Researcher: Which surface of the target does this binder cover?

Modeller: A patch of strands and adjoining loops on the FAS1 domain of MPB83, a cell surface glycolipoprotein of Mycobacterium bovis. All structures and binding outcomes here are computed from modelled interfaces, not measured.

Researcher: The target sequence is: QDPVATAASNNPMLSTLTSALSGKLNPDVNLVDTLNGGEYTVFAPTNAAFDKLPAATIDQLKTDAKLLSSILTYHVIAGQASPSRIDGTHQTLQGADLTVIGARDDLMVNNAGLVCGGVHTANATVYMIDTVL

The starting 70-residue minibinder is: GFRGRREYLRFARRIYRVAKTKEEFRREIERAARAGELSEEEARTFLYYLDEKGQTINEIMLAFYRKYFQ

Predicted structure:
Amino acid sequence: QDPVATAASNNPMLSTLTSALSGKLNPDVNLVDTLNGGEYTVFAPTNAAFDKLPAATIDQLKTDAKLLSSILTYHVIAGQASPSRIDGTHQTLQGADLTVIGARDDLMVNNAGLVCGGVHTANATVYMIDTVL
Amino acid sequence: GFRGRREYLRFARRIYRVAKTKEEFRREIERAARAGELSEEEARTFLYYLDEKGQTINEIMLAFYRKYFQ
Repeated sequence: QDPVATAASNNPMLSTLTSALSGKLNPDVNLVDTLNGGEYTVFAPTNAAFDKLPAATIDQLKTDAKLLSSILTYHVIAGQASPSRIDGTHQTLQGADLTVIGARDDLMVNNAGLVCGGVHTANATVYMIDTVL
Repeated sequence: GFRGRREYLRFARRIYRVAKTKEEFRREIERAARAGELSEEEARTFLYYLDEKGQTINEIMLAFYRKYFQ
């Protein structure tokens, strides 16, 4: 079973996220070792979720490492949480809170809906979401 | 009223999109009650959390979910 960043890189629906995490979108931002090196819950926006962002925003992320790091770490919570236990308010690695409502197949993370959830990797539980947080 | 979790979550997503302030939240709850989308009891519950408990919109939506759907 692969670590979370490796597992994401093998998922074609997560190619934009993988590029953002691995230095391909912005060479100054690489979170692969961080995300593979701990126990996490990861809210992973799909390519369709990223497509909803303005093109100018995507262009900004290519040069604004602080913004990109802030966005990416906002999608990560310490510890693995199963679908039946993920509801609640959680502090993200970025520092600010996010709120999960629902359970199992019917989850909302802030305003994002679940695409696919409770996917286990070696070190993380991954919830694929339809909107960048 | 809500038939179940899924209908509630669709409502919560709408609230998150349209209500960025507590004033906007109040207006949307009142509008939904007038439109028959919420019962009067449901609307009073949302407004109780807003007015008496001082919760953020996200905290309110979570609290309502836990009361009725957990």

How do they meet?

Modeller: The binder's helix 1 lies across target I101, M108 and N111, with salt bridges to D106 and D130. Helix 4 covers target G88, T99, I101 and G102 and forms a salt bridge to D87.

Researcher: In helix 1, binder R13 rests on target M108, hydrogen-bonds to the N111 backbone and pairs with D130, though near the like-charged K52. Binder Y16 lies against target N110 and N111. Any binding benefit from R13→T with Y16→H?

Modeller: None. The pair is a large predicted liability, and the binder no longer settles into a reliable pose. Threonine probably cannot replace arginine's reach and charge, but either change could contribute.

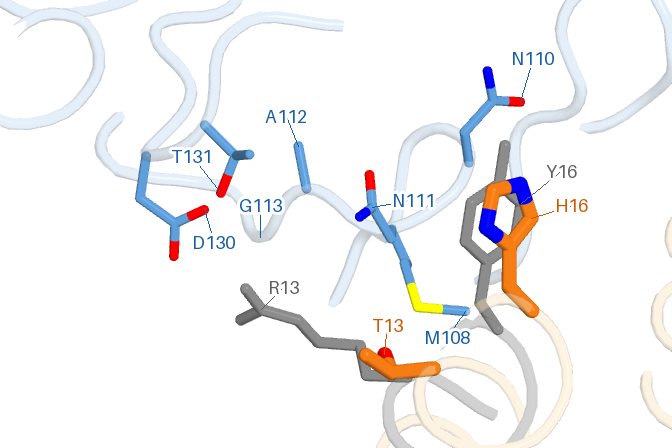
R13→T and Y16→H near target M108, N110, N111 and D130, with old side chains gray, new ones orange and target residues blue. Each close-up shows one of several predicted models, with close polar atoms joined by dashes; the text counts only contacts that most of the models share.

Researcher: Binder M61, in helix 4, only grazes target I101. Assuming the M61→W variant were built, would it beat the starting design at binding?

Modeller: Most likely, yes, so it carries forward. Tryptophan also just grazes I101, while binder L9 gains contact with target M108 and binder N58 hydrogen-bonds to target N110. The predicted benefit may be indirect, with the larger ring adjusting how the helices sit.

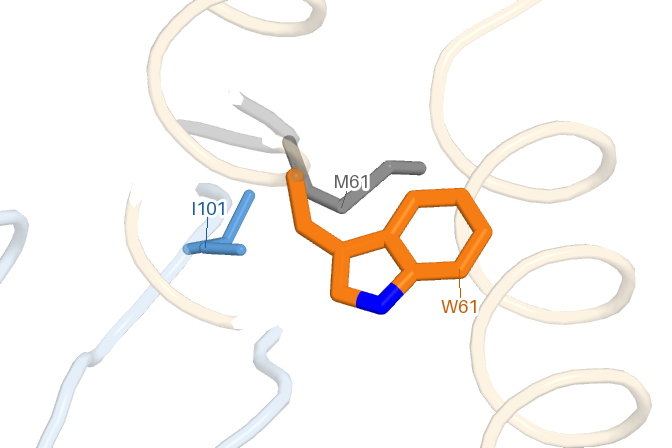
M61→W beside target I101.

Researcher: Binder Y16 touches target N110 and N111, W61 skims target I101, and Q70, at the binder's tail, hydrogen-bonds to target D87. Assess whether Y16→T, W61→F and Q70→R together damage binding.

Modeller: They don't; predicted binding improves, and all three join the best design so far. T16 rests on target M108, F61 still skims I101, and R70 forms a salt bridge with D87. Charge pairing is a plausible reason, though this variant cannot separate the three changes.

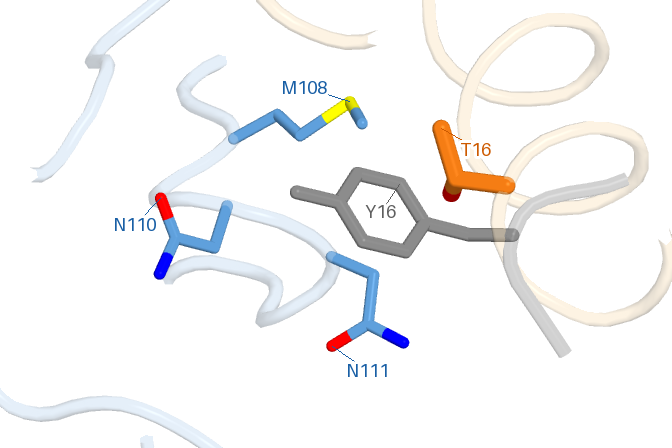
Y16→T with target M108, N110 and N111.

Researcher: Binder E59, in helix 4, sits near target D97, another negative charge. What is the expected binding outcome of E59→W?

Modeller: Probably diminished binding, so E59 stays. Tryptophan finds no lasting partner, and binder N58 loses contact with target N110, although binder R5 gains a salt bridge to target D106. Leaving a large hydrophobic ring without a partner may cost more than removing the repulsion saves.

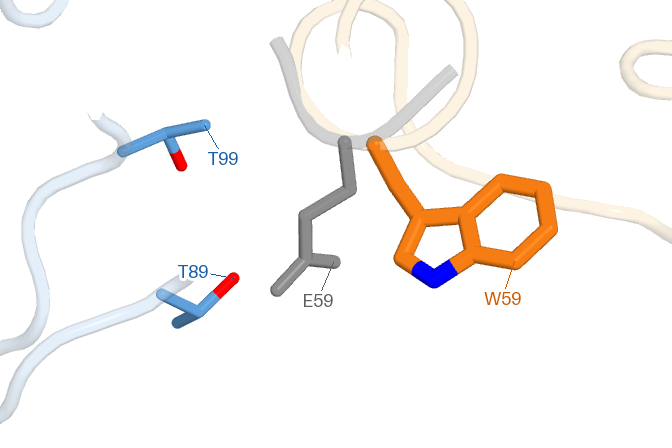
E59→W with target T89 and T99.

Researcher: In helix 1, L9 touches target I101, D106, L107 and M108, while binder A12 and T16 both meet M108. L9→I, A12→V and T16→Y: good idea or bad idea for binding?

Modeller: Bad idea; predicted binding drops, and the set is discarded. I9 lets go of target L107, V12 adds I101, and Y16 adds N110 and N111, but binder R13 loses its hydrogen bond to the N111 backbone. Extra bulk around M108 may displace the helix, though no single change can be blamed.

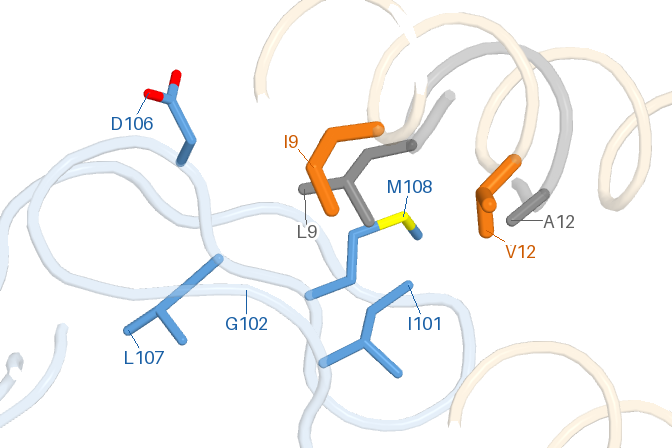
L9→I and A12→V with target I101, D106, L107 and M108.

Researcher: Binder T16 touches target M108, Q55 in a binder loop has no regular partner, and N58 in helix 4 meets target T99 and N110. Is T16→Y with Q55→Y and N58→T a gain-of-affinity combination?

Modeller: No, predicted affinity is about unchanged, and none is kept. Y16 reaches target M108 and N111, Y55 stays unengaged, and T58 retains only T99. Binder Y65 gains a hydrogen bond to the target G102 backbone while binder L62 leaves T99, so gains and losses may cancel.

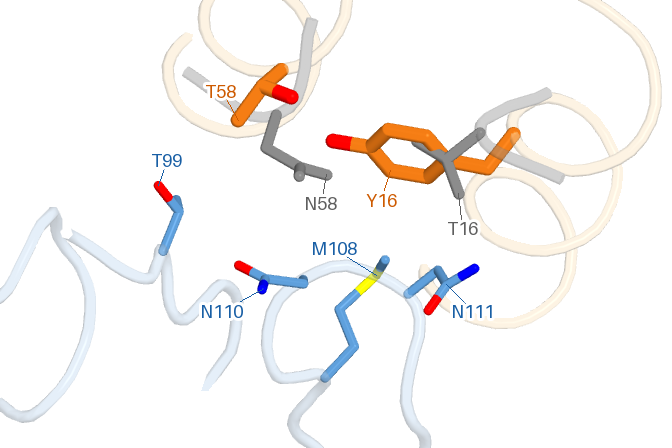
N58→T and T16→Y with target T99, M108, N110 and N111.

Researcher: With binder T16 on target M108 and binder F61 brushing target I101, any binding benefit from T16→Y plus F61→M?

Modeller: None. It's a predicted liability, so T16 and F61 remain. Y16 spreads over target M108, N110 and N111, M61 brushes I101, and binder R13 trades its hydrogen bond to the N111 backbone for one to target T131. Since tryptophan alone outperforms methionine at 61, losing the aromatic ring is a reasonable suspect.

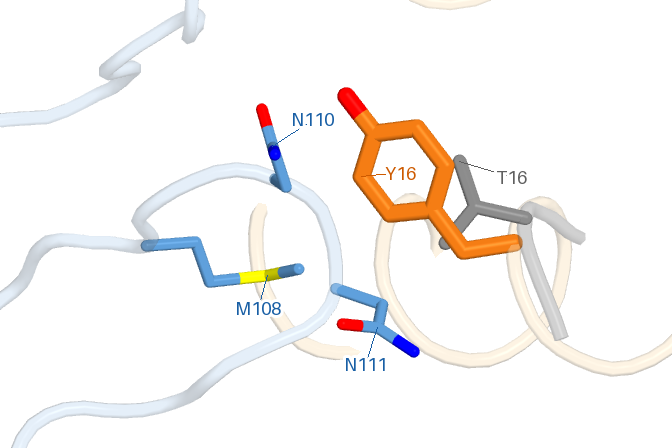
T16→Y with target M108, N110 and N111.

Researcher: Binder A12 sits on target M108, S39 in a binder loop has no stable target contact, and binder R70 pairs with target D87. Assuming a variant with A12→V, S39→T and R70→Q were built, would it beat the best design so far?

Modeller: Probably not; it is predicted to fall short and is set aside. V12 keeps M108, T39 stays free, and Q70 hardly reaches D87. The lost salt bridge may matter, as may crowding by valine, since binder T16 also comes off M108.

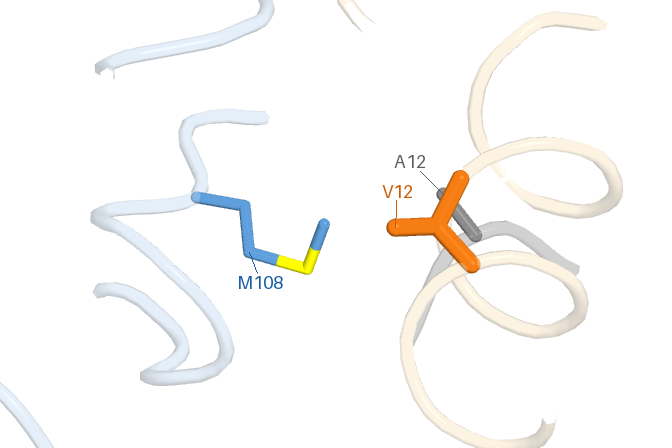
A12→V beside target M108.

Researcher: Binder L9 contacts target I101, D106, L107 and M108, whereas D51 in helix 3 has no steady partner on the target. Assess whether L9→I with D51→E damages binding.

Modeller: It doesn't; predicted binding improves slightly, and both changes carry forward. I9 keeps all those contacts except L107, and E51 remains unengaged. Binder T16 leaves M108, but it and R13 gain hydrogen bonds to target N111, and binder R66 gains one to the target D87 backbone. A subtle reseating may explain this, with neither change isolated.

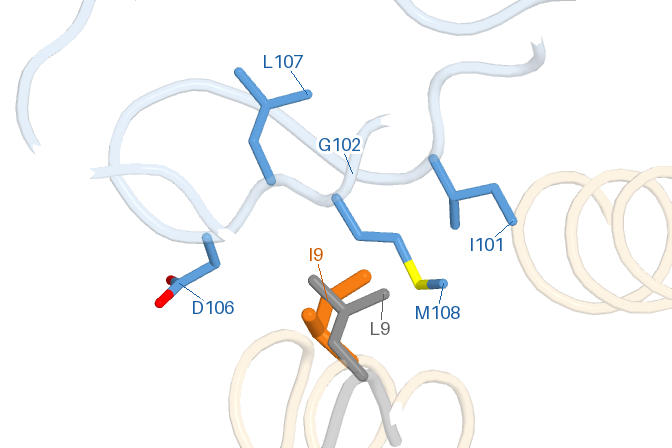
L9→I with target I101, D106, L107 and M108.

Researcher: In helix 4, F61 grazes target I101, and R66 holds target D87 through a salt bridge and a hydrogen bond to its backbone. What is the expected binding outcome of F61→W with R66→Y?

Modeller: Probably diminished binding, so neither is adopted. W61 now nestles against target I101 and M108, and Y66 hydrogen-bonds to D87, but the salt bridge goes, as do binder R13's hydrogen bonds to target N111. Those polar losses may outweigh the added packing, given that tryptophan helps when it replaces methionine.

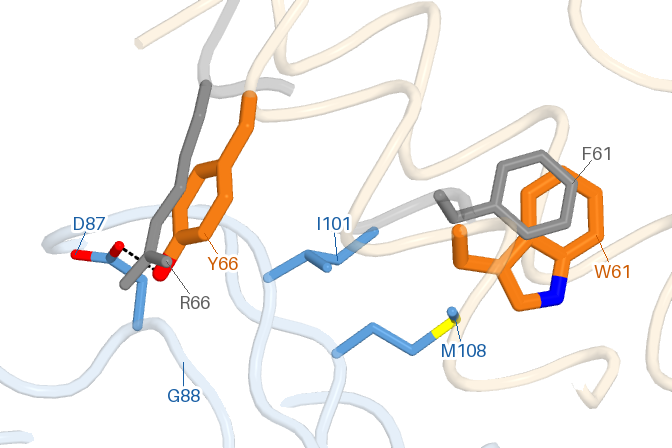
R66→Y and F61→W with target D87, G88, I101 and M108.

Researcher: Binder K67, also in helix 4, makes no persistent target contact. K67→Y: good idea or bad idea for binding?

Modeller: Bad idea; modelled binding drops, and K67 stays. Tyrosine finds no partner either. Binder Y65 and R70 lose packing against target D87, as does binder R6 against target D106, but contacts at position 67 don't explain the result.

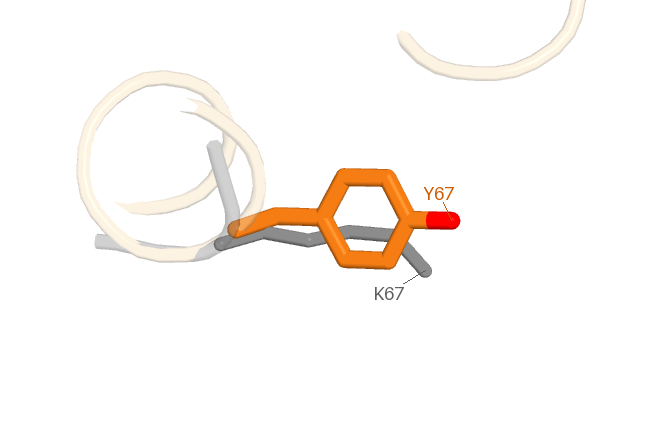
K67→Y, with no target residue close enough to be drawn.

Researcher: Binder R13 lies on target M108 and G113, hydrogen-bonds with N111 and pairs with D130. Is R13→K a gain-of-affinity change?

Modeller: No, it reduces predicted affinity, so arginine is retained. Lysine keeps only the M108 contact, and binder T16 loses its hydrogen bond to N111. Positive charge alone seems insufficient: arginine's longer side chain and branched guanidinium group probably let it engage a backbone and a carboxylate at once.

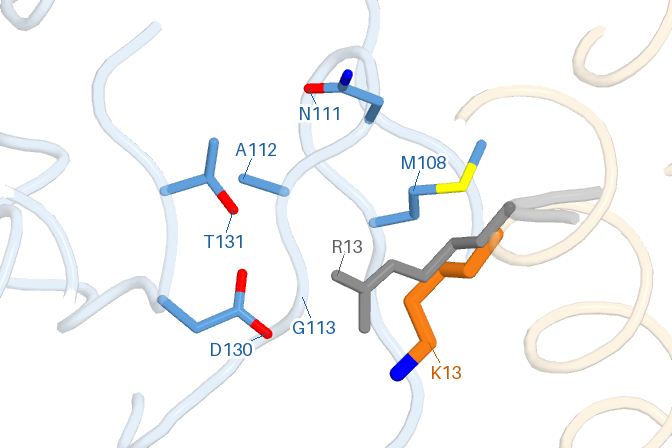
R13→K with target M108, N111, G113 and D130.

Researcher: Binder T16 hydrogen-bonds to target N111 in the best design so far. Any binding benefit from T16→F?

Modeller: No predicted benefit, no harm, and T16 stays. Phenylalanine lies against target M108 and N111, so packing apparently makes up for the lost hydrogen bond. That also cautions against blaming ring size alone for the weaker variants carrying Y16.

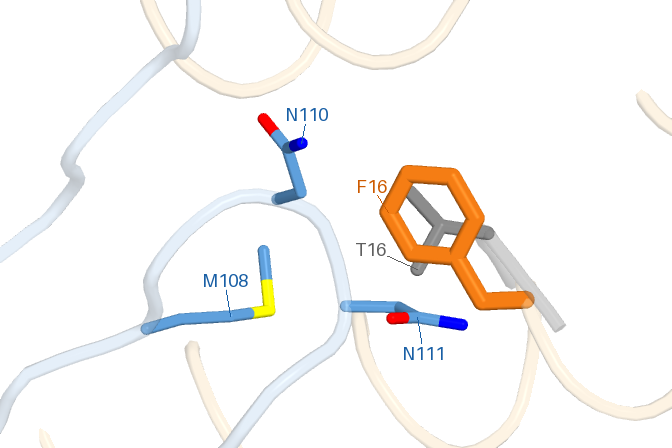
T16→F with target M108, N110 and N111.

Researcher: Binder R70 leans on target D87 and forms a salt bridge with it. Assuming R70→Q were built alone, would it beat the best design so far?

Modeller: Probably not; it is expected to fall short, though with some doubt, and R70 is kept. Glutamine hydrogen-bonds to D87 without pairing charges, and binder Y65 and R66 each lose a contact there. This suggests that the acidic site prefers a positive partner.

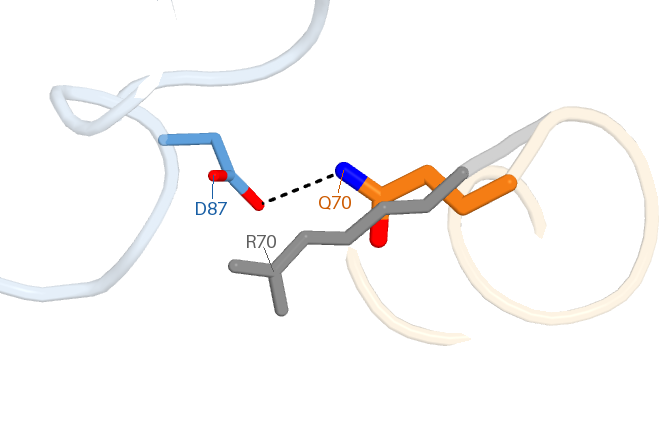
R70→Q beside target D87.

Researcher: Binder R17, in helix 1, rests against target N111. Assess whether R17→T damages binding.

Modeller: It doesn't; predicted binding is stable, though without a gain the change isn't kept. Threonine scarcely reaches N111. Binder R13 and T16 each lose a hydrogen bond to that residue, while binder N58 gains one to the target N110 backbone. R17's contact appears peripheral.

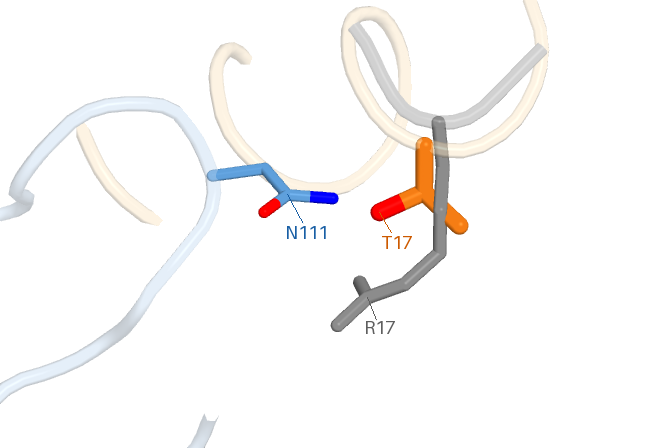
R17→T beside target N111.

Researcher: Which design is best overall?

Modeller: The one carrying L9→I, Y16→T, D51→E, M61→F and Q70→R relative to the start. It is predicted to bind far better than the starting design, with a confidently modelled interface. Its sequence is: GFRGRREYIRFARRITRVAKTKEEFRREIERAARAGELSEEEARTFLYYLEEKGQTINEIFLAFYRKYFR

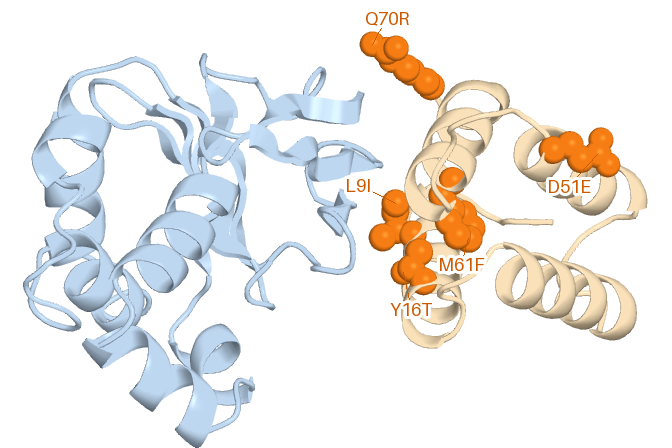
The whole final complex, with the target pale blue, the binder pale orange and side chains that differ from the start as orange spheres.

Researcher: What does this target want from a binder?

Modeller: The predictions favor a hydrophobic centre flanked by arginines. Binder I9, A12, L62 and Y65 cover the surface around target T99, I101 and M108. Around them, binder R6 pairs with target D106, R13 with D130, and R66 and R70 with D87. The case for arginine is clearest at 13, tentative at 70, entangled with another change at 66, and based on contacts alone at 6.

They also lean toward an aromatic residue at binder position 61, and accept either threonine or phenylalanine at 16. They disfavor lysine at 13 and aromatics at 59 or 67, where the rings find no partner. Valine at 12 appears only in combinations predicted to be weaker, so alanine is the safer choice. Above all, they favor preserving the arginine links to target D130, N111 and D87 over adding bulk at their expense.